The binder covers a mostly helical surface of the bacterial protein EsiB (secretory immunoglobulin A-binding protein), where aliphatic and aromatic side chains lie among positively charged lysines and arginines.

Target sequence: MRNFMRTTLLACVLSLCPVASGSAGPVEDGTLAFVRGDYATALRLLRPLAEQGDAKAQFNLGVMYVRGAGVPRDHVVAHKWLNLAANRYPASEENWRIKTTKLRKVIATLMTPAQIAEAQRLAREWKPKKK

The starting design is a 65-residue minibinder with three helices: EEEEEEREEEVEIDPSIVEALAELIGSEDDEEELEEFLEEYGLDAETLEAVLDYVIEILAAQQLQ

In silico complex, binder last:
Amino acid sequence: MRNFMRTTLLACVLSLCPVASGSAGPVEDGTLAFVRGDYATALRLLRPLAEQGDAKAQFNLGVMYVRGAGVPRDHVVAHKWLNLAANRYPASEENWRIKTTKLRKVIATLMTPAQIAEAQRLAREWKPKKK
Amino acid sequence: EEEEEEREEEVEIDPSIVEALAELIGSEDDEEELEEFLEEYGLDAETLEAVLDYVIEILAAQQLQ
Repeated sequence: MRNFMRTTLLACVLSLCPVASGSAGPVEDGTLAFVRGDYATALRLLRPLAEQGDAKAQFNLGVMYVRGAGVPRDHVVAHKWLNLAANRYPASEENWRIKTTKLRKVIATLMTPAQIAEAQRLAREWKPKKK
Repeated sequence: EEEEEEREEEVEIDPSIVEALAELIGSEDDEEELEEFLEEYGLDAETLEAVLDYVIEILAAQQLQ
């Protein structure tokens, strides 16, 4: 009885409810996909938004590189995305800026000084993509 | 097909370390306590990566709240 009834109800609810919900946009959909373990969907939704400068998308893409979720683990790329995210949160999300900065510091303890310098260079050279 | 997730295979890690690191990262307190935690526990890279996998789940769940 693990998930038969829940799986059926979830499928029915999703097909009937998505139109009616005042749900969030593609960043929130990508975050949900990541939490659910649907990394292919998460990447498809989050990567374009991260490239456009969305801080929450950049945070989530960064943590996907920390875990190797849908991408190979890469601390340099993770550090880059977390650095970008920390610099792009609005003032109303100071708590997430702080969390992101702290997570980046923990990741940095796994990196050599050369890797940190490379990640910092990548963040400095990064430019948001136009839509 | 039911199976434990691969991340759960890292359960030899002390759960209190996961909770402590997640709280330190999630806190708005200054970073000195985080630095002291990392120095005190002295986790090797492989262990810290495994701990971070759990911490990331906690942080991602917080984003959905």

All structures and binding effects described here come from computer prediction, and none from experiment. Each mutant is built on and compared with the reference, the best design so far, which is initially the starting design.

## Mutant 1

The edits are L24Y+A45V+L52I+L59Y. Binder L24, in helix 1, makes a backbone hydrogen bond to target K102. In helix 3, A45 grazes target L110, L52 rests on target V106, and L59 lies against target F59.

The mutant ranks lower than the reference. Y24, V45 and I52 add packing against target K102, L110 and I107, respectively, while Y59 leaves target F59 for W96 and K99. Losing the F59 contact may outweigh the additions, though no edit is tested alone.

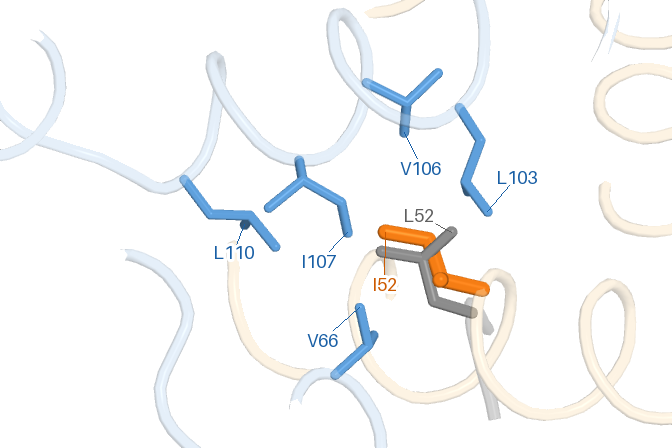
L52I beside target V66, L103, V106, I107 and L110, with the old side chain gray, the new one orange and target residues blue. Each close-up shows one of several predicted models, with close polar atoms joined by dashes; the discussion ignores those that don't recur across predictions.

## Mutant 2

E1W+L34R changes the binder's first residue, which has no lasting target contact, and a helix 2 leucine that sits against target K102 and V106.

Predicted affinity falls. W1 stays free, and R34 only brushes target K105, V106 and T109. The arginine is the likelier cause, since it replaces nonpolar packing with a positive charge near target lysines.

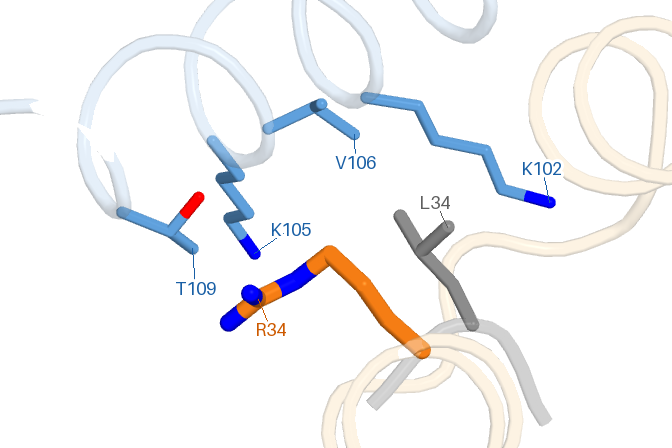
L34R with target K102, K105, V106 and T109.

## Mutant 3

I25R+L48E replaces two nonpolar residues. I25, in helix 1, nestles among target K99, K102 and L103, and L48, in helix 3, covers target V106 and L110.

The result is a large predicted loss, and the binder cannot be placed reliably. Charged groups are costly to withdraw from water, which probably makes them unsuitable against these leucine and valine surfaces.

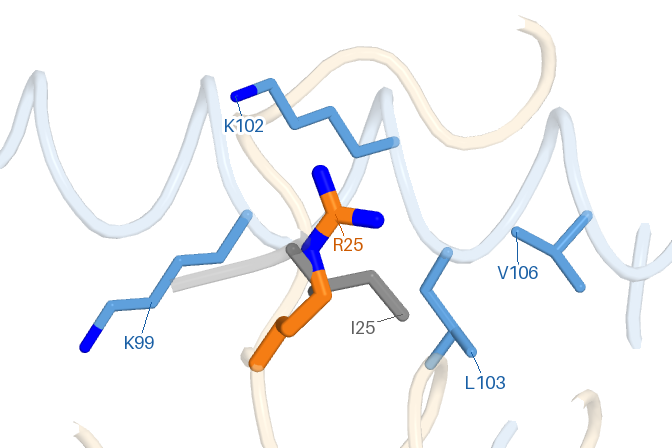
I25R, laid onto the reference pose, with target K99, K102, L103 and V106.

## Mutant 4

In E28I+A45E+D53N+A60H, the original binder E28 is a loop residue touching target N95 and I98. A45 skims target L110, D53 lies along target R67 and pairs with target R73, and A60 meets target F34.

This is a far poorer predicted binder. I28 retains only target N95, and E45 packs against target L110. N53 trades its salt bridge for a hydrogen bond to target R67, while H60 spreads over target T31, F34 and V35 and bonds to N60. Binder E49 also loses its hydrogen bond to target H75. The missing charge or the bulky histidine may unsettle helix 3.

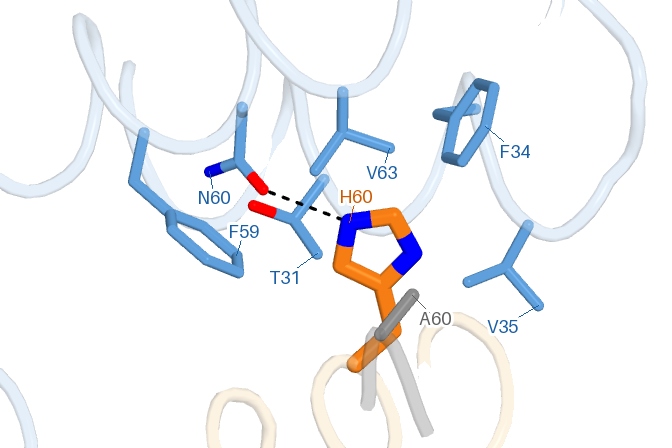
A60H among target T31, F34, V35, F59, N60 and V63.

## Mutant 5

R7D+E31Q+L59D+Q62D alters R7, a loop residue off the interface, and three contact residues. E31 forms a salt bridge with target K105, L59 touches target F59, and Q62 leans on target W96 while hydrogen bonding to K99.

The mutant ranks far lower, with no dependable pose. A plausible cause is that short, charged aspartates at binder positions 59 and 62 cover the target's aromatic rings poorly.

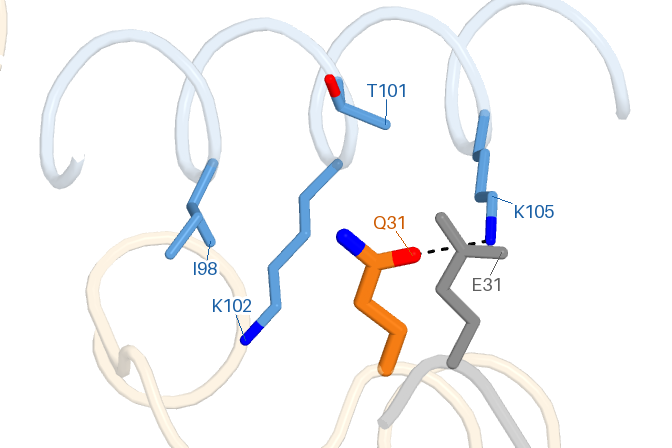
E31Q with target I98, T101, K102 and K105.

## Mutant 6

E49D+Q63D shortens two side chains in helix 3. E49 hydrogen bonds to target H75 and touches L110. Q63 lies against target K56, F59 and W96 and hydrogen bonds to N60.

The pair is inferior by the score. D49 keeps the bond to target H75 and gains a salt bridge with R73. D63 bonds to target T31 but retains only W96 of its old partners, and binder L59 and Q62 lose their aromatic contacts. Thinner packing at this end of the helix probably explains the loss.

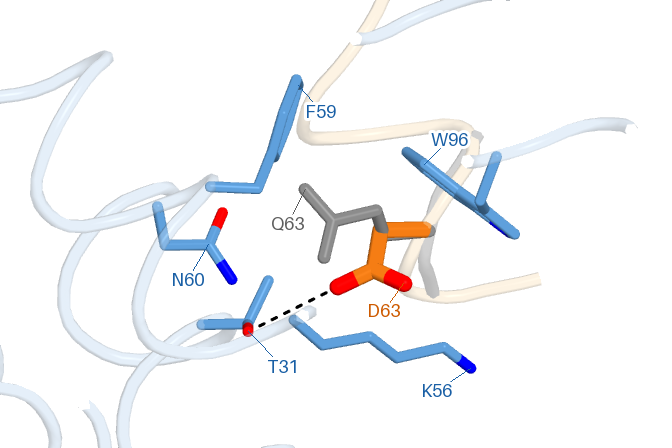
Q63D near target T31, K56, F59, N60 and W96.

## Mutant 7

The edits are L24H+E31F+L34N+L52Q. Binder L24, E31 and L34 all contact target K102, E31 also pairs with target K105, and L34 and L52 both press on target V106.

Predicted affinity falls sharply, and the binder's placement becomes uncertain. Swapping two leucines for polar amides likely strips nonpolar cover from target V106, although the other edits may contribute.

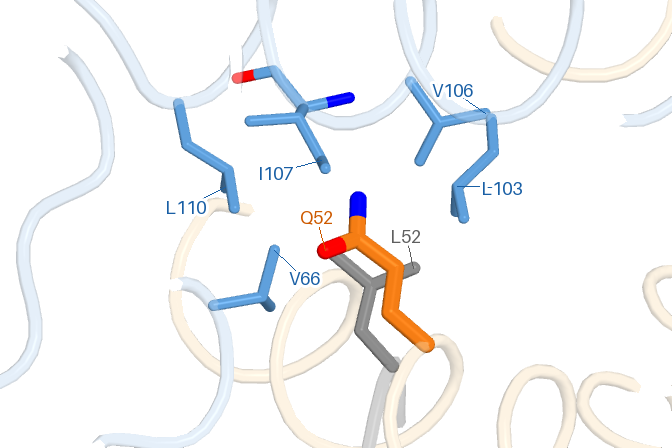
L52Q with target V66, L103, V106, I107 and L110.

## Mutant 8

D30Y+D53E+I56D+Q62L begins at loop residue D30, which hardly reaches target K102. In helix 3, D53 engages target R67 and R73, I56 fits among target F34, V63, V66 and R67, and Q62 meets target W96 and K99.

A large predicted loss follows, without a trustworthy pose. I56D is the leading suspect because it puts a carboxylate into a largely hydrophobic site, but its effect is not isolated.

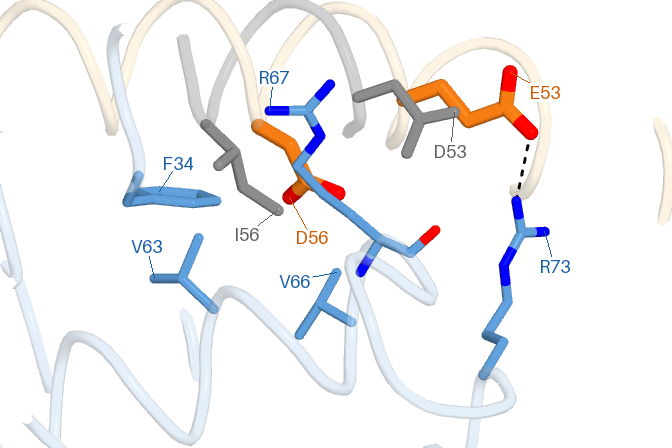
I56D and D53E with target F34, V63, V66, R67 and R73.

## Mutant 9

I25Y+L52F+E57L+L59Y introduces three aromatic rings and removes an acid. I25 contacts target K99, K102 and L103, L52 touches target V106, E57 grazes target R67, and L59 rests on target F59.

The mutant is far inferior by the score, and no clear binding arrangement emerges. The rings may be too bulky for sites that accommodate leucine and isoleucine, since hydrophobic side chains must also match in shape.

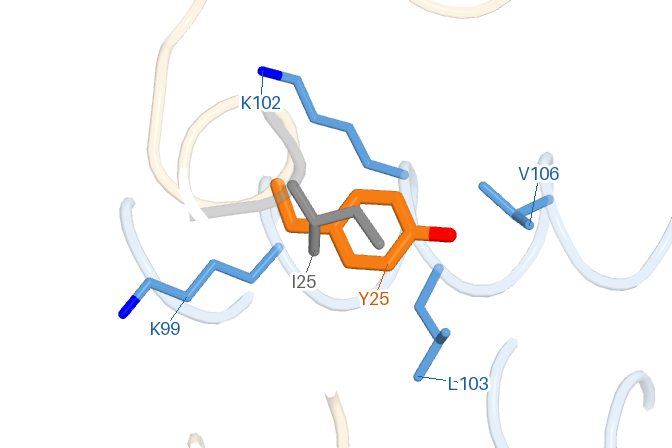
I25Y, superimposed on the reference pose, with target K99, K102, L103 and V106.

## Mutant 10

Here the edits are D29H+L38M+E49Y+L59P. Binder D29 makes a backbone hydrogen bond to target K102, L38 touches target V106, E49 contacts target H75 and L110, and L59 meets target F59.

It ranks far lower, and its contacts cannot be assigned with confidence. Proline lacks the backbone NH that a helix uses for hydrogen bonding, so L59P may distort the end of helix 3.

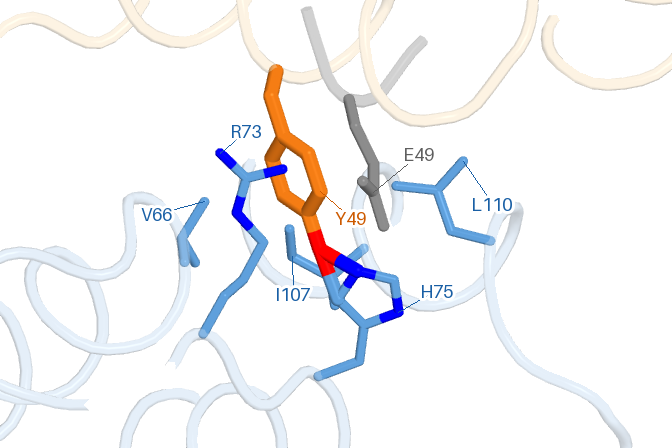
E49Y beside target V66, R73, H75, I107 and L110.

## Mutant 11

R7E+E31R+A45E+Q63M reverses the charges of R7, which is off the interface, and E31, which pairs with target K105. A45 is marginally in contact with target L110, and Q63 engages target K56, F59, N60 and W96.

Predicted affinity is about unchanged. R31 lets go of the target, and E45 settles against target L110. M63 loses the hydrogen bond to target N60 but keeps the packing and adds target T31. This suggests that the lost salt bridge and hydrogen bond are dispensable, unless other edits offset their cost. The reference stays.

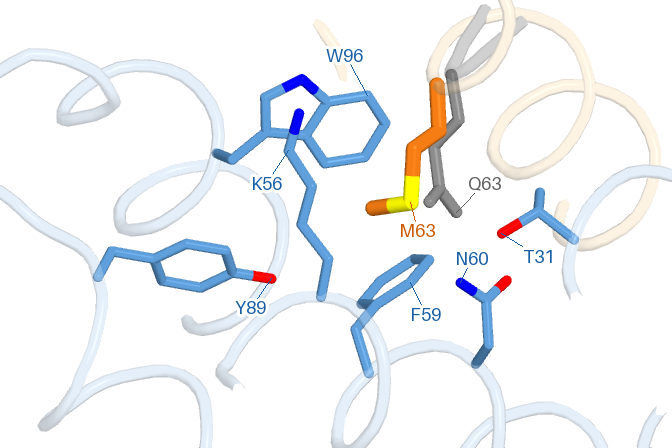
Q63M with target T31, K56, F59, N60, Y89 and W96.

## Mutant 12

E31R+A45E+L48V+A60L again alters the residues beside target K105 and L110. It also shrinks L48, which spans target V106 and L110, and enlarges A60, which faces target F34.

The mutant ranks about level with the reference and is not adopted. R31 again disengages, E45 and V48 touch target L110, and L60 reaches target F34 and V35. The binder shifts, so that I17 and L21 meet target T109 and V106 while L24 and I25 lose contacts with target K102. These gains and losses may cancel.

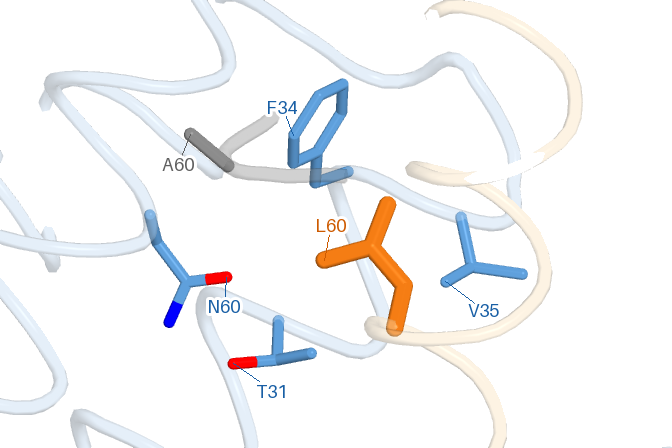
A60L with target T31, F34, V35 and N60, the old binder laid onto the new pose.

## Mutant 13

E12G+E57D removes a loop side chain that has no stable target contact and shortens E57, a helix 3 acid that only skims target R67.

This brings a predicted gain, and the mutant becomes the reference. D57 forms a salt bridge with target R67, while G12 remains off the interface. Binder I25 gains a backbone hydrogen bond to target K102 and trades packing on target K99 for V106, and D53 loses its bridge to target R73. The shorter acid probably presents its charge better to the arginine, although a contribution from E12G cannot be excluded.

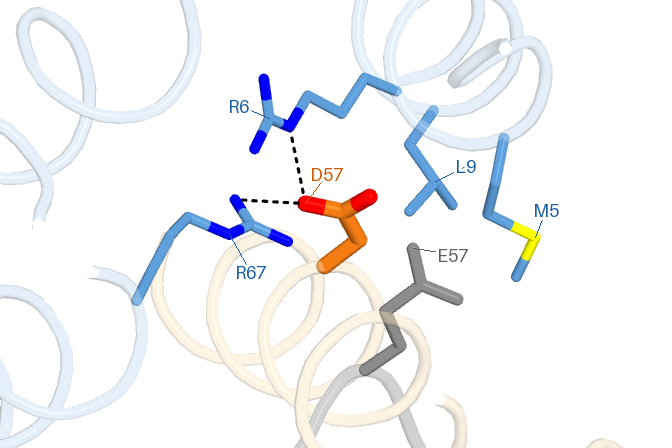
E57D with target M5, R6, L9 and R67.

## Mutant 14

The edits are E49Q+Q62M. In the new reference, E49 forms a salt bridge with target R73, hydrogen bonds to H75 and touches L110. Q62 contacts target W96 and K99.

The score shows little difference, so neither edit is kept. Q49 loses the salt bridge but still lies against target R73, and it bonds to target H75 and the V66 backbone. M62 keeps only target W96. New backbone hydrogen bonds, including one between binder G26 and target K99, may compensate.

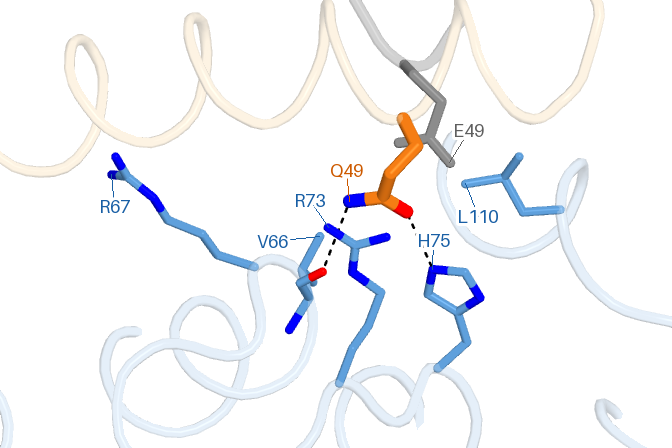
E49Q among target V66, R67, R73, H75 and L110.

## Mutant 15

D29E+L34K+L48F+E49Q spans a loop and two helices. Binder D29 has a backbone hydrogen bond to target K102, L34 covers target K102 and V106, L48 touches target L110, and E49 pairs with target R73.

Predicted affinity falls steeply. In a shifted pose, E29 keeps its bond, F48 reaches target V106 and L110, and Q49 behaves as in mutant 14. K34, however, merely grazes target T109. As with L34R, a positive residue appears unable to replace this leucine, and the larger F48 may add strain.

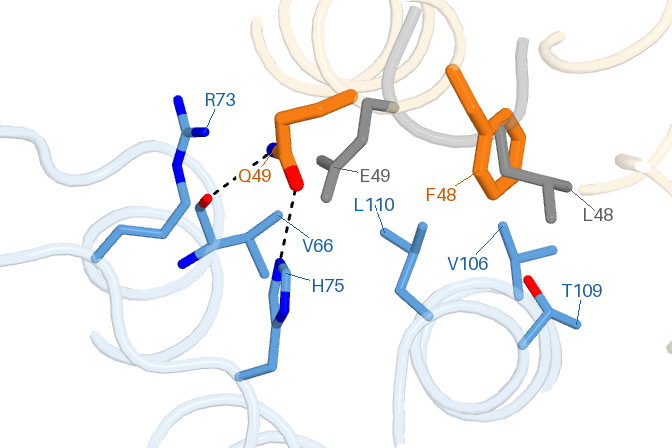
E49Q and L48F with target V66, R73, H75, V106, T109 and L110.

## Mutant 16

E28L+L38M changes two peripheral residues. Binder E28 rests on target N95, and L38, in helix 2, lightly touches target V106 and T109.

The mutant is a poorer predicted binder. L28 only brushes target I98 and K102, and M38 scarcely reaches target T109. Binder I25 and S27 lose hydrogen bonds to target K102, so the acid at position 28 may help hold this loop around the lysine.

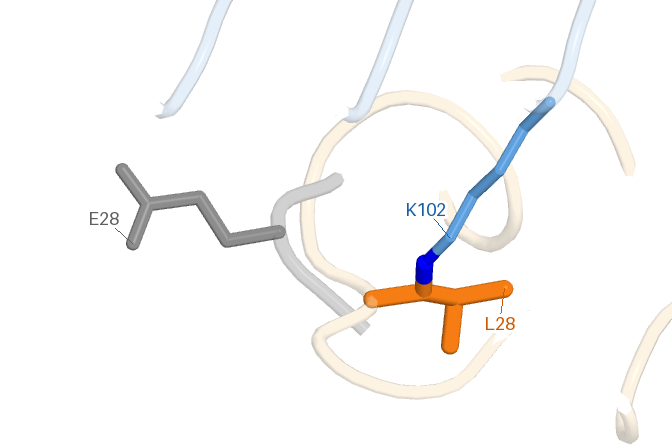
L28 replacing E28 (E28L) near target K102, the old binder laid onto the new pose.

## Mutant 17

In S16E+E19Y+E35D+D44S, only E35, in helix 2, starts with a steady contact, lying along target K105 and forming a salt bridge with it. S16 and E19 are in helix 1, and D44 is in a loop.

The mutant ranks higher, and all four edits pass into the reference. D35 keeps the salt bridge without the packing, and the other three remain off the interface. The contacts do not explain the gain.

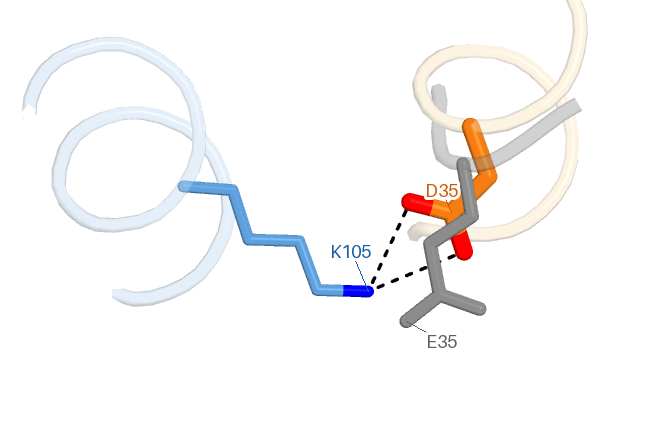
E35D beside target K105.

## Mutant 18

L48Y+Y54W+Q63L+L64Q lies entirely in helix 3. L48 touches target L110, and Y54 has no regular target partner. Q63 contacts target T31, F59, N60 and W96, and L64 covers target T31, L32 and V35.

The predicted loss is large, and the pose is unresolved. A polar glutamine may suit the patch under L64 poorly, or tyrosine may crowd position 48, but the four effects cannot be separated.

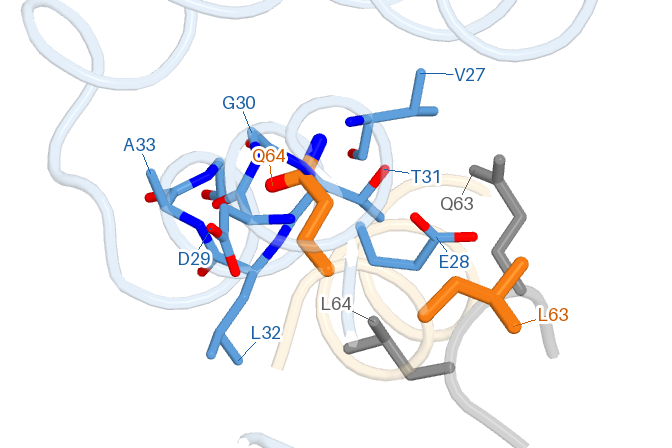
Q63L and L64Q, laid onto the reference pose, with target residues V27 through F34.

## Mutant 19

The edits are Y19A+E28Q+L34E+Q63W. Binder Y19 is off the interface, E28 touches target N95, L34 lies against target K102, K105 and V106, and Q63 meets target T31, F59, N60 and W96.

This mutant ranks far lower. Q28 barely reaches target I98, and E34 keeps target K105 and V106 but loses K102. W63 extends to target V27, E28 and K56 while giving up F59 and N60. Likely liabilities are a charge against target V106 and an oversized ring at binder position 63.

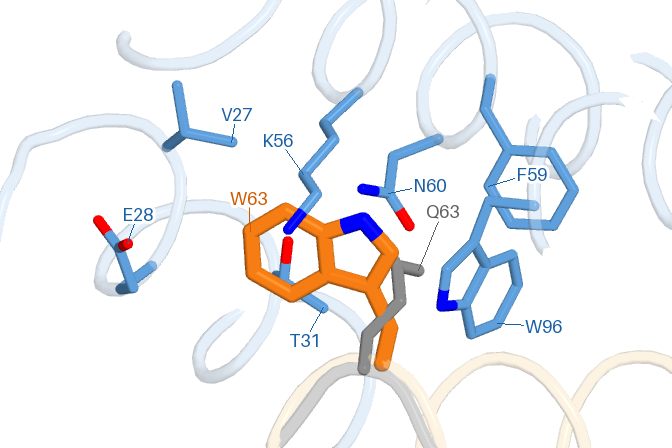
Q63W with target V27, E28, T31, K56, F59, N60 and W96.

## The best design and what the target favors

The best design is mutant 17, which carries E12G+S16E+E19Y+E35D+D44S+E57D. It ranks far higher than the starting design, and its interface is predicted with confidence.

Final sequence: EEEEEEREEEVGIDPEIVYALAELIGSEDDEEELDEFLEEYGLSAETLEAVLDYVIDILAAQQLQ

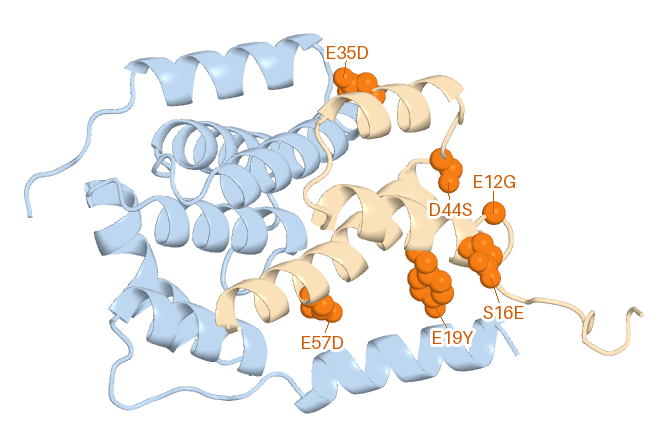
The final complex, with the target pale blue, the binder pale orange and side chains that differ from the start shown as orange spheres.

Because the edits come in groups, preferences at single positions are inferences. The predictions favor medium-sized aliphatic residues at binder positions 25, 34, 48 and 52, covering target L103, V106, I107 and L110. Farther along helix 3, they favor keeping I56 against target F34, V63 and V66, L59 against target F59, and L64 against target L32 and V35. Glutamine or methionine appears acceptable at binder positions 62 and 63, as does alanine or leucine at 60.

Around this core, the predictions favor acids facing the target's basic residues: D53 and D57 at target R67, E49 at target R73, and D35 at target K105. They also favor keeping binder E28 and the hydrogen bonds from its loop to target K102. The charges at binder positions 31 and 49 seem more negotiable.

The changes to avoid are those that accompany predicted losses: charged or polar replacements in the aliphatic core, especially at binder position 34, aromatic rings at 25, 48, 52 or 59, aspartate or tryptophan at 63, and proline within helix 3.